# Reshaping a nanobody against a bacterial cupin

The target is a bacterial cupin, or possibly one domain of it: MKATIKYFDKAQEYYFQEGCFITEVSNSSDDEGLSIVQARVEPGRTTAWHFLTESVERYVILEGCGEVELGKQEISRVKAGDVVIIPAGMLQRITNNGKQDLKFLAICSPRFKTESYREG

The starting binder is a nanobody of 116 residues: QVQLQESGGGLVQAGGSLRLSCAASGNMSSYPSLGWYRQAPGKEREFVAGIFSDDTHYADSVKGRFTISRDNAKNTVYLQMNSLKPEDTAVYYCAARVGFQSGSYWGQGTQVTVSS

Co-folded model of the target and the binder:
Amino acid sequence: MKATIKYFDKAQEYYFQEGCFITEVSNSSDDEGLSIVQARVEPGRTTAWHFLTESVERYVILEGCGEVELGKQEISRVKAGDVVIIPAGMLQRITNNGKQDLKFLAICSPRFKTESYREG
Amino acid sequence: QVQLQESGGGLVQAGGSLRLSCAASGNMSSYPSLGWYRQAPGKEREFVAGIFSDDTHYADSVKGRFTISRDNAKNTVYLQMNSLKPEDTAVYYCAARVGFQSGSYWGQGTQVTVSS
């Protein structure tokens, strides 16, 4: 692996069927250990239930507040600065009950691959 | 890779209609998402409408006026734009994704101008 910079480009933001907007920051075979995206959830929206078969996923909350559900257990509230750590195989979703965008980094280790994603 | 070609833009009076087309290379029915985005002068590109299998999602600003559809036999995605307003003036881009959290493929854009 060689030192590099992955520049954030919000012009590449797209709507993802999970119910949020995604801006990819880093996910390539040059760094198999980890991937990073920014997720943006609009007010009043809840992401779809899903899990990853092969990766631990971490939400690092950047902006706003959210209500996260893990394994269909009770709601836990999170705010900017908080980190949600989600083991492989665990169902997850997050709701934005606020009036402004909820933004967080989704960090997967090992890096996210499409075949790891399962709808729940 | 995936190539996308938009067409159907032009000048239209407020209240009018336009239909944009996006021809895709490859087998469009296998793409997880297809969509339309737009960028007005001096503004950031914004989401307009998307198709995800049989589900659709619309930006609030166009809901009820715009309809996204696809014709898999023609490998084409459409955006029917009705009740057009001057604030709909923008370059409209078609985008496709071939996997989850992979990069997007974008067309070159087609200009839509709505005069008052």

Residues are numbered sequentially along each chain, not by an antibody scheme. All structures and effects on binding described here are computational estimates, and none has been tested by experiment.

The site centers on a target strand carrying Tyr14, Tyr15 and Phe16, with Phe21, Glu24 and Phe112 nearby. The nanobody's framework residues Tyr37, Glu44 and Phe47 meet target Tyr14, Lys10 and Tyr15 respectively. Its CDR2 loop lies against Tyr15 and Gln17, while CDR3 reaches Glu24 and the patch around Phe112.

Each variant is built on the current lead, the best design so far, and compared with it. Swaps come in pairs, so their individual effects usually cannot be separated.

## The Tyr15 face and the approach to Glu24

The first variant puts serine in place of His57 and isoleucine in place of Gly103. It ranks lower, and the starting design remains the lead. There, His57 rests on target Tyr15 and the Gly103 backbone hydrogen-bonds to target Glu24. The variant yields no reliable pose, so we can only infer that losing the ring or restricting the backbone is costly.

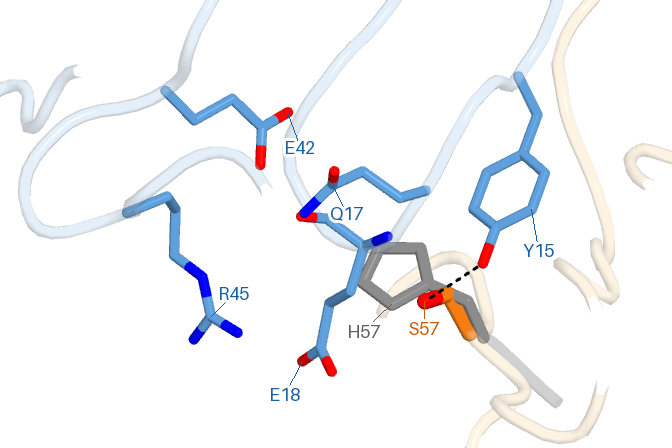
Serine in place of His57 near target Tyr15, Glu42 and Arg45, with the old side chain gray, the new one orange and target residues blue. Each close-up shows one of several predicted models, with close polar atoms joined by dashes; only those that persist from model to model count as bonds in the text.

Arginine in place of His57, with phenylalanine in place of Ser102, is disfavored by the calculation. A flexible cation replaces the ring on target Tyr15, and a bulky ring arrives where the Ser102 backbone bonds to target Glu24. Again the model cannot place the binder with confidence, leaving the cause open.

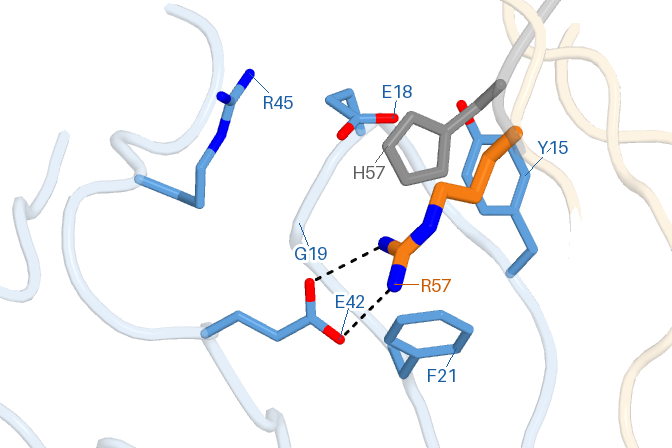
Arginine in place of His57, beside target Tyr15, Phe21, Glu42 and Arg45.

With arginine in place of Phe52 and aspartate in place of Arg97, the design is inferior by the score. Phe52 lies against target Tyr15 and Gln17, while Arg97 contacts Tyr14 and forms a salt bridge with Glu24. No dependable pose emerges, but aspartate cannot keep that bridge and would be expected to repel the glutamate.

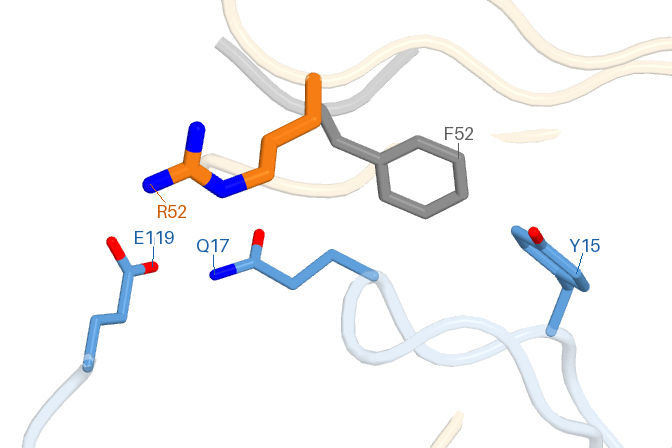
Arginine in place of Phe52, overlaid on the lead's pose, with target Tyr15, Gln17 and Glu119.

Next come tyrosine in place of Gly99 and aspartate in place of Gly103, which rank lower. Gly99 only grazes target Thr114, and Gly103 bonds to Glu24 through its backbone. The variant's placement is uncertain, though an acid so close to Glu24 is a plausible liability.

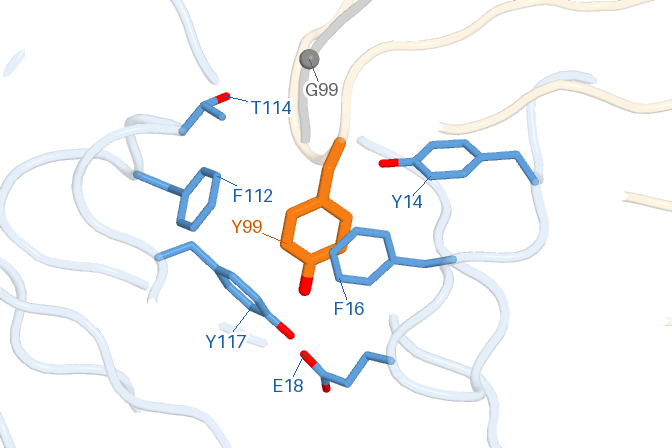
Tyrosine in place of Gly99, overlaid on the lead's pose, near target Phe16, Phe112 and Thr114.

Lysine in place of Arg97, together with glycine in place of Gln101, is strongly favored by the calculation. Lys97 preserves both the packing on target Tyr14 and the salt bridge to Glu24. Position 101 gives up its contact with target Val37 and Phe112 and makes a backbone hydrogen bond to Glu24, as Ser102 loses its own. Glycine's flexibility may let the loop settle differently. In CDR2, Asp55 gains hydrogen bonds to target Tyr15 and the Glu18 backbone. Both swaps enter the current lead.

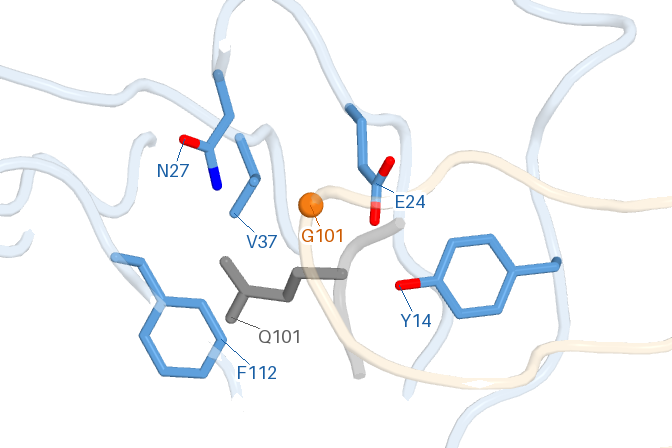
Glycine in place of Gln101, with target Glu24, Asn27, Val37 and Phe112.

## Around Phe16 and Gln17

Alanine in place of Ser33 and isoleucine in place of Phe52 rank far lower. In the lead, Ser33 hydrogen-bonds to the backbone of target Tyr15, and Phe52 covers Phe16 and Gln17. Alanine lacks serine's hydroxyl, which may matter, but the variant has no trustworthy pose to examine.

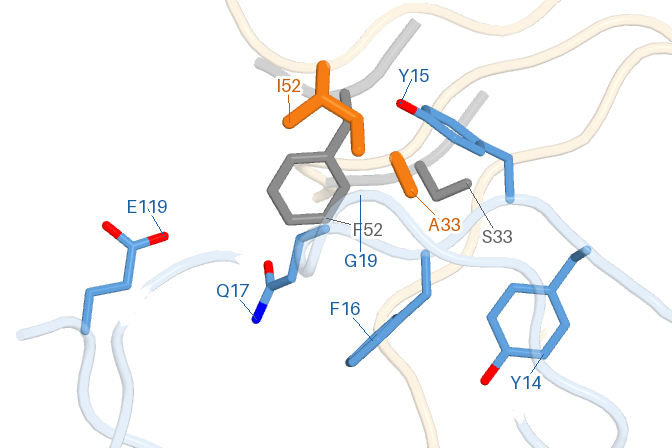
Isoleucine in place of Phe52 and alanine in place of Ser33, along target Tyr14 to Gln17.

Another variant pairs isoleucine in place of Phe52 with tyrosine in place of Phe100. It is inferior by the score. Ile52 touches target Tyr15 and Gln17 but leaves Phe16. Tyr100 stays on Phe16 and Phe112 and gains a hydrogen bond to target Glu18, while losing its backbone bond to Thr114. The binder also loses the Asp55 hydrogen bonds and Glu44's salt bridge to Lys10, so the new bond may not repay the wider disturbance.

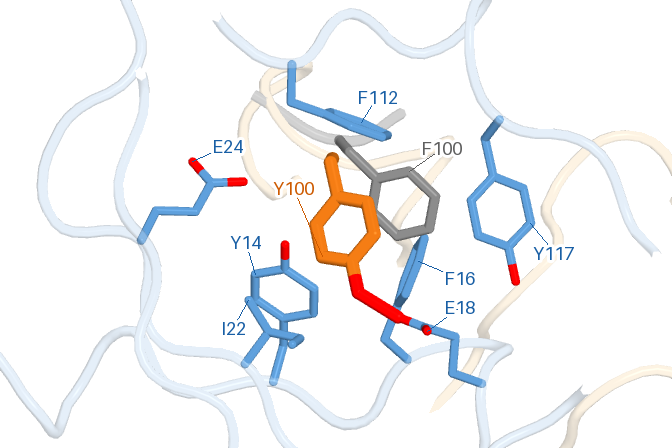
Tyrosine in place of Phe100, among target Phe16, Glu18, Ile22 and Phe112.

The calculation strongly disfavors leucine in place of both Phe100 and Gly103. In the lead, Phe100 nestles among target Phe16, Phe112 and Tyr117, and the Gly103 backbone still bonds to Glu24. With no reliable pose, the contacts cannot tell us which leucine is the problem.

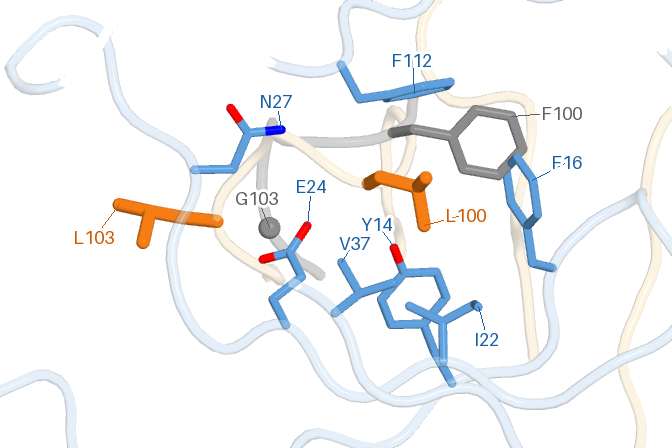
Leucine in place of Phe100 and Gly103, near target Phe16, Glu24 and Phe112.

Leucine in place of Phe52, combined with threonine in place of Lys97, ranks lower. Leu52 keeps only target Gln17. Thr97 still touches Tyr14 but, being short and neutral, offers Glu24 no salt bridge. Asp55 loses its hydrogen bonds too, and new contacts from binder residues 98 to 100 apparently do not compensate.

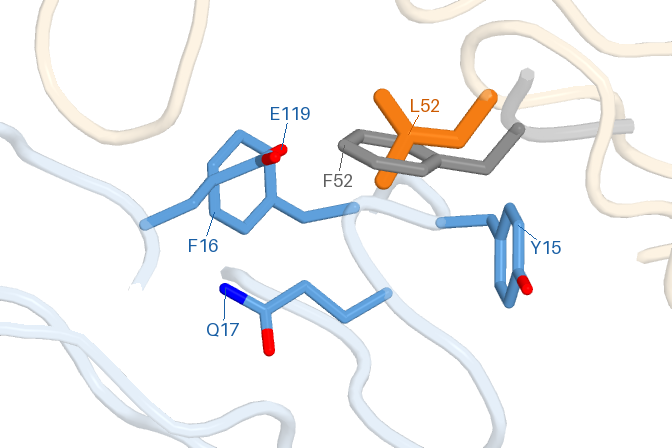
Leucine in place of Phe52, with target Tyr15, Phe16 and Gln17.

Threonine in place of Phe52 and leucine in place of Ser104 prove far superior by the score. Though smaller than phenylalanine, Thr52 contacts target Tyr15 as well as Phe16 and Gln17. Where Ser104 merely brushed target Gln12 and Tyr14, Leu104 packs against both and makes a backbone hydrogen bond to Gln12. Binder Ser33 also settles onto Tyr14, and Asp54 onto Gln17. Some hydrogen bonds to the target backbone shift or vanish, but closer packing along the strand plausibly outweighs them. This variant becomes the current lead.

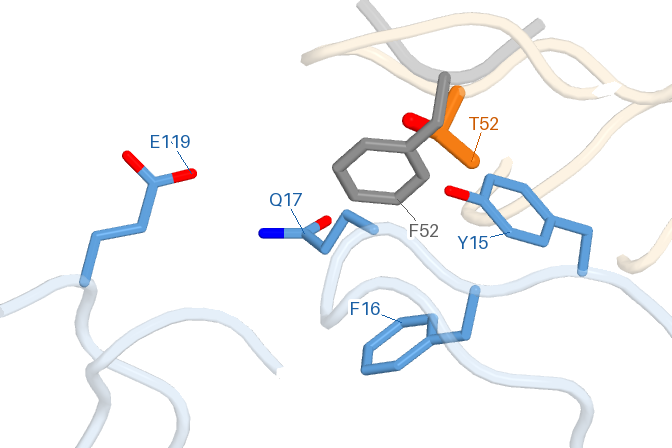
Threonine in place of Phe52, against target Tyr15, Phe16 and Gln17.

## CDR3 beside Gln12 and Tyr14

Tyrosine in place of Phe100, with threonine in place of Leu104, is strongly disfavored by the calculation. Tyr100 retains the old ring's contacts and adds target Tyr14. Thr104 hydrogen-bonds to Gln12 but loses leucine's packing on Gln12 and Tyr14. The newly gained contacts of Ser33 and Asp54 disappear, as does Thr52's contact with Phe16. This suggests that a polar bond is a poor substitute for nonpolar bulk at 104, although the tyrosine may share responsibility.

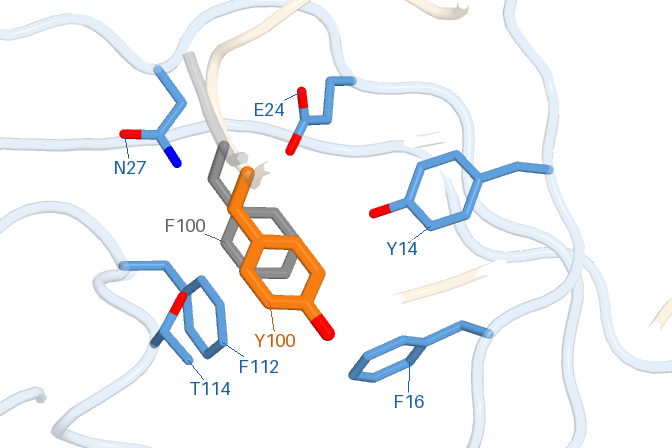
Tyrosine in place of Phe100, near target Tyr14, Phe16, Phe112 and Thr114.

Histidine in place of both Ser102 and Gly103 ranks about level with the lead, which is retained. Position 102 only skims target Glu24 before and after, while His103 makes fuller contact with Gln12 than glycine does. In this lead, Gly103 no longer bonds to Glu24, which may explain why a side chain is now tolerated there.

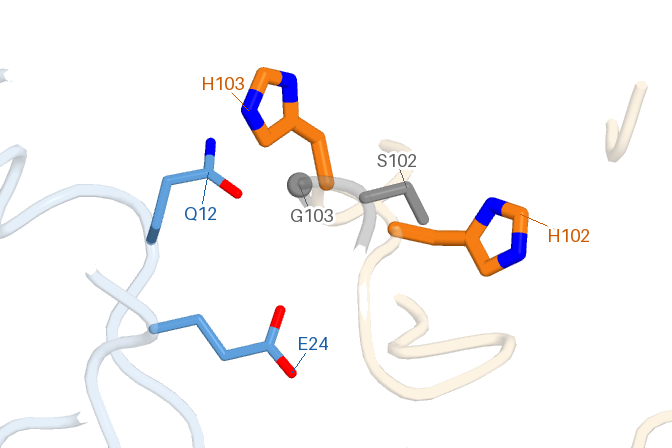
Histidine in place of Ser102 and Gly103, with target Gln12 and Glu24.

## CDR1 and CDR2 along the strand

Serine in place of Asp54 and lysine in place of His57 leave the score essentially unchanged, and neither is kept. Ser54 removes a negative charge near target Glu119 but largely loses contact with Gln17. His57, in this lead, packs on target Tyr15 and Phe21 and hydrogen-bonds to both Glu42 and Arg45. Lys57 keeps the packing and forms a salt bridge with Glu42, yet brings positive charge close to Arg45. Binder Glu44 also loses its bridge to Lys10. The gains and losses seem to cancel.

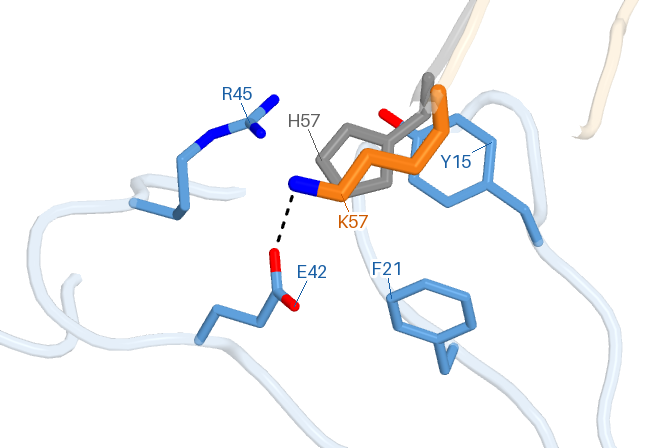
Lysine in place of His57, among target Tyr15, Phe21, Glu42 and Arg45.

With histidine in place of Thr52 and leucine in place of Ser53, the design ranks far lower. His52 hydrogen-bonds to target Gln17 but abandons Tyr15 and Phe16. Leu53 finds no stable partner where serine lightly touched Gln17, and Asp54 slips off that residue. The larger side chains may keep CDR2 from lying close to the strand.

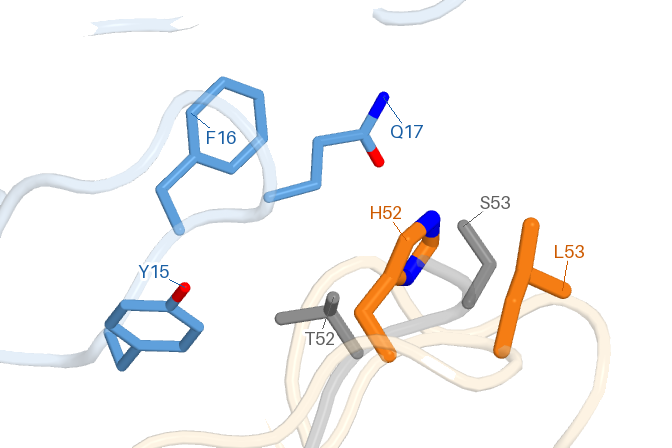
Histidine in place of Thr52 and leucine in place of Ser53, by target Tyr15, Phe16 and Gln17.

Arginine in place of Ser33, alongside tyrosine in place of Asp55, is far inferior by the score. Both original residues hydrogen-bond to target Tyr15, with Ser33 reaching its backbone and also resting on Tyr14. The model offers no confident arrangement for the variant, so crowding of these short polar links is only a possible explanation.

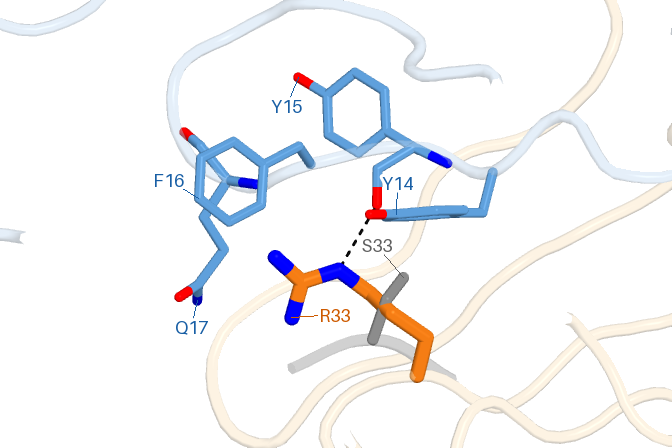
Arginine in place of Ser33, beside target Tyr14 to Gln17.

Arginine in place of His57 and tyrosine in place of Lys97 rank far lower. Arg57 behaves much as lysine did, keeping the packing and pairing with target Glu42 while sitting near Arg45. Tyr97 packs on and hydrogen-bonds to Tyr14 but forfeits the Glu24 salt bridge. Contacts from binder Ser33, Glu44 and Asp54 are lost as well. Since the variant with Lys57 held level, position 97 is the likelier cause, though this is not isolated.

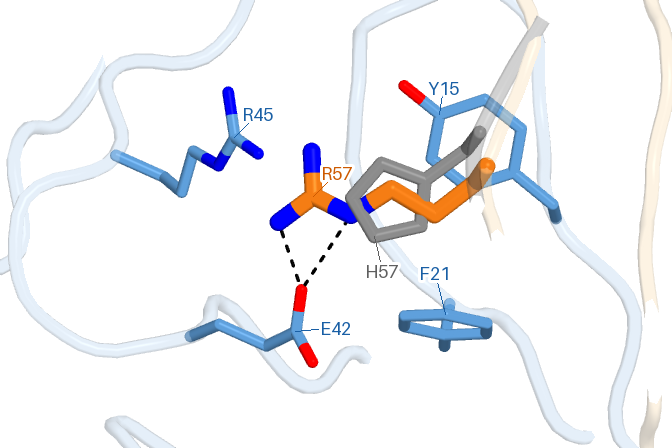
Arginine in place of His57, with target Tyr15, Phe21, Glu42 and Arg45.

Isoleucine in place of Pro32, with valine in place of Phe100, is favored by the calculation. Pro32 hardly reaches target Phe16, whereas Ile32 packs against Tyr14, Phe16 and Thr114. Val100 relinquishes Phe16 and Thr114, keeps Phe112 and picks up Asn27. The swaps look complementary, with CDR1 covering surface that the smaller CDR3 residue vacates. Binder Asp54 also gains a hydrogen bond to Gln17. Both swaps pass into the current lead.

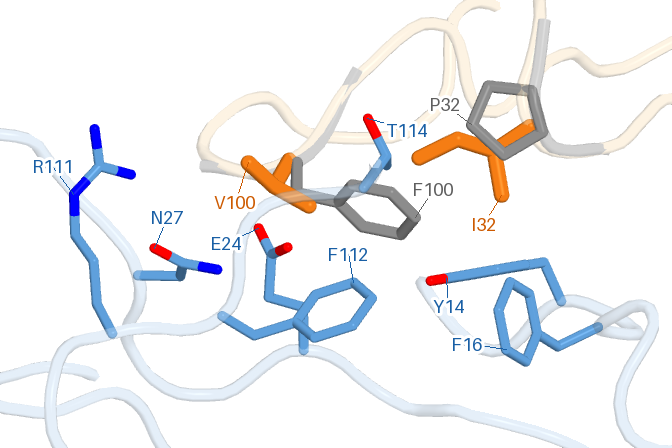
Valine in place of Phe100 and isoleucine in place of Pro32, among target Tyr14, Phe16, Asn27, Phe112 and Thr114.

Leucine in place of Ser33 and tryptophan in place of His57 are strongly disfavored by the calculation. Leu33 touches target Tyr14 but loses the hydrogen bond to the Tyr15 backbone. Trp57 keeps Tyr15 while losing Phe21 and the bonds to Glu42 and Arg45. Binder Ile32 and Thr52 shed contacts too, suggesting that the added bulk pushes the loops off the strand.

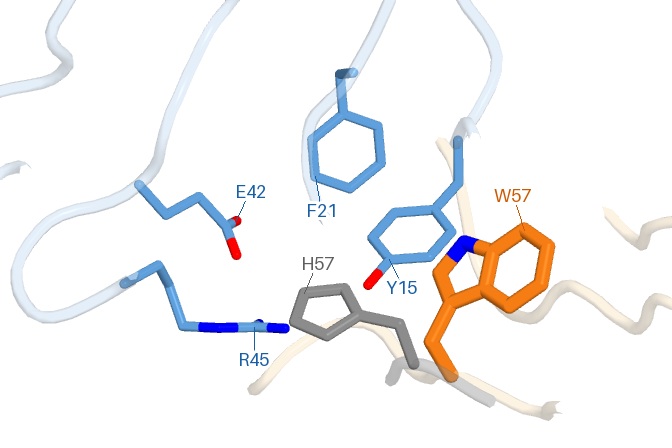
Tryptophan in place of His57, near target Tyr15, Phe21, Glu42 and Arg45.

## The whole interface

The best design carries Ile32, Thr52, Lys97, Val100, Gly101 and Leu104. It ranks far higher than the starting nanobody, and its interface is predicted with confidence.

Its sequence is: QVQLQESGGGLVQAGGSLRLSCAASGNMSSYISLGWYRQAPGKEREFVAGITSDDTHYADSVKGRFTISRDNAKNTVYLQMNSLKPEDTAVYYCAAKVGVGSGLYWGQGTQVTVSS

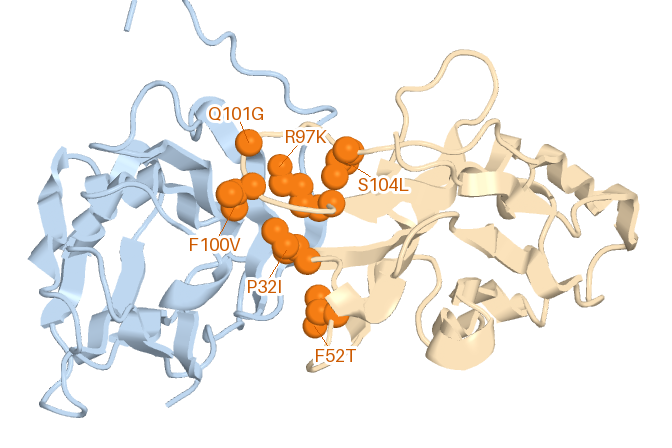
The final complex, with the target pale blue, the binder pale orange and side chains that differ from the start as orange spheres.

The predictions favor a binder that fits closely along the target from Gln12 to Gln17. Aliphatic side chains at binder positions 32 and 104 cover Tyr14 and its neighbors, and with isoleucine at 32, valine at 100 suffices against Phe112. Small polar residues suit the strand itself: serine at 33 for the Tyr15 backbone, threonine at 52 across Tyr15 to Gln17, and aspartate at 55 for a further bond to Tyr15. These preferences are inferred from paired swaps.

For target Glu24, the models favor a positive side chain at 97, with lysine accompanied by a glycine at 101 whose backbone bonds to Glu24 and Asn27. Histidine at 57 suits the mixed charges of Glu42 and Arg45 while packing on Tyr15 and Phe21, and lysine appears tolerable there. Framework residues Tyr37, Glu44 and Phe47 support the interface but are never varied.

The calculations argue against removing the positive charge at 97, replacing Ser33, returning to a large side chain at 52, or putting tyrosine at 100. Above all, they warn against a new hydrogen bond that comes at the expense of packing along the Tyr14 to Phe16 strand.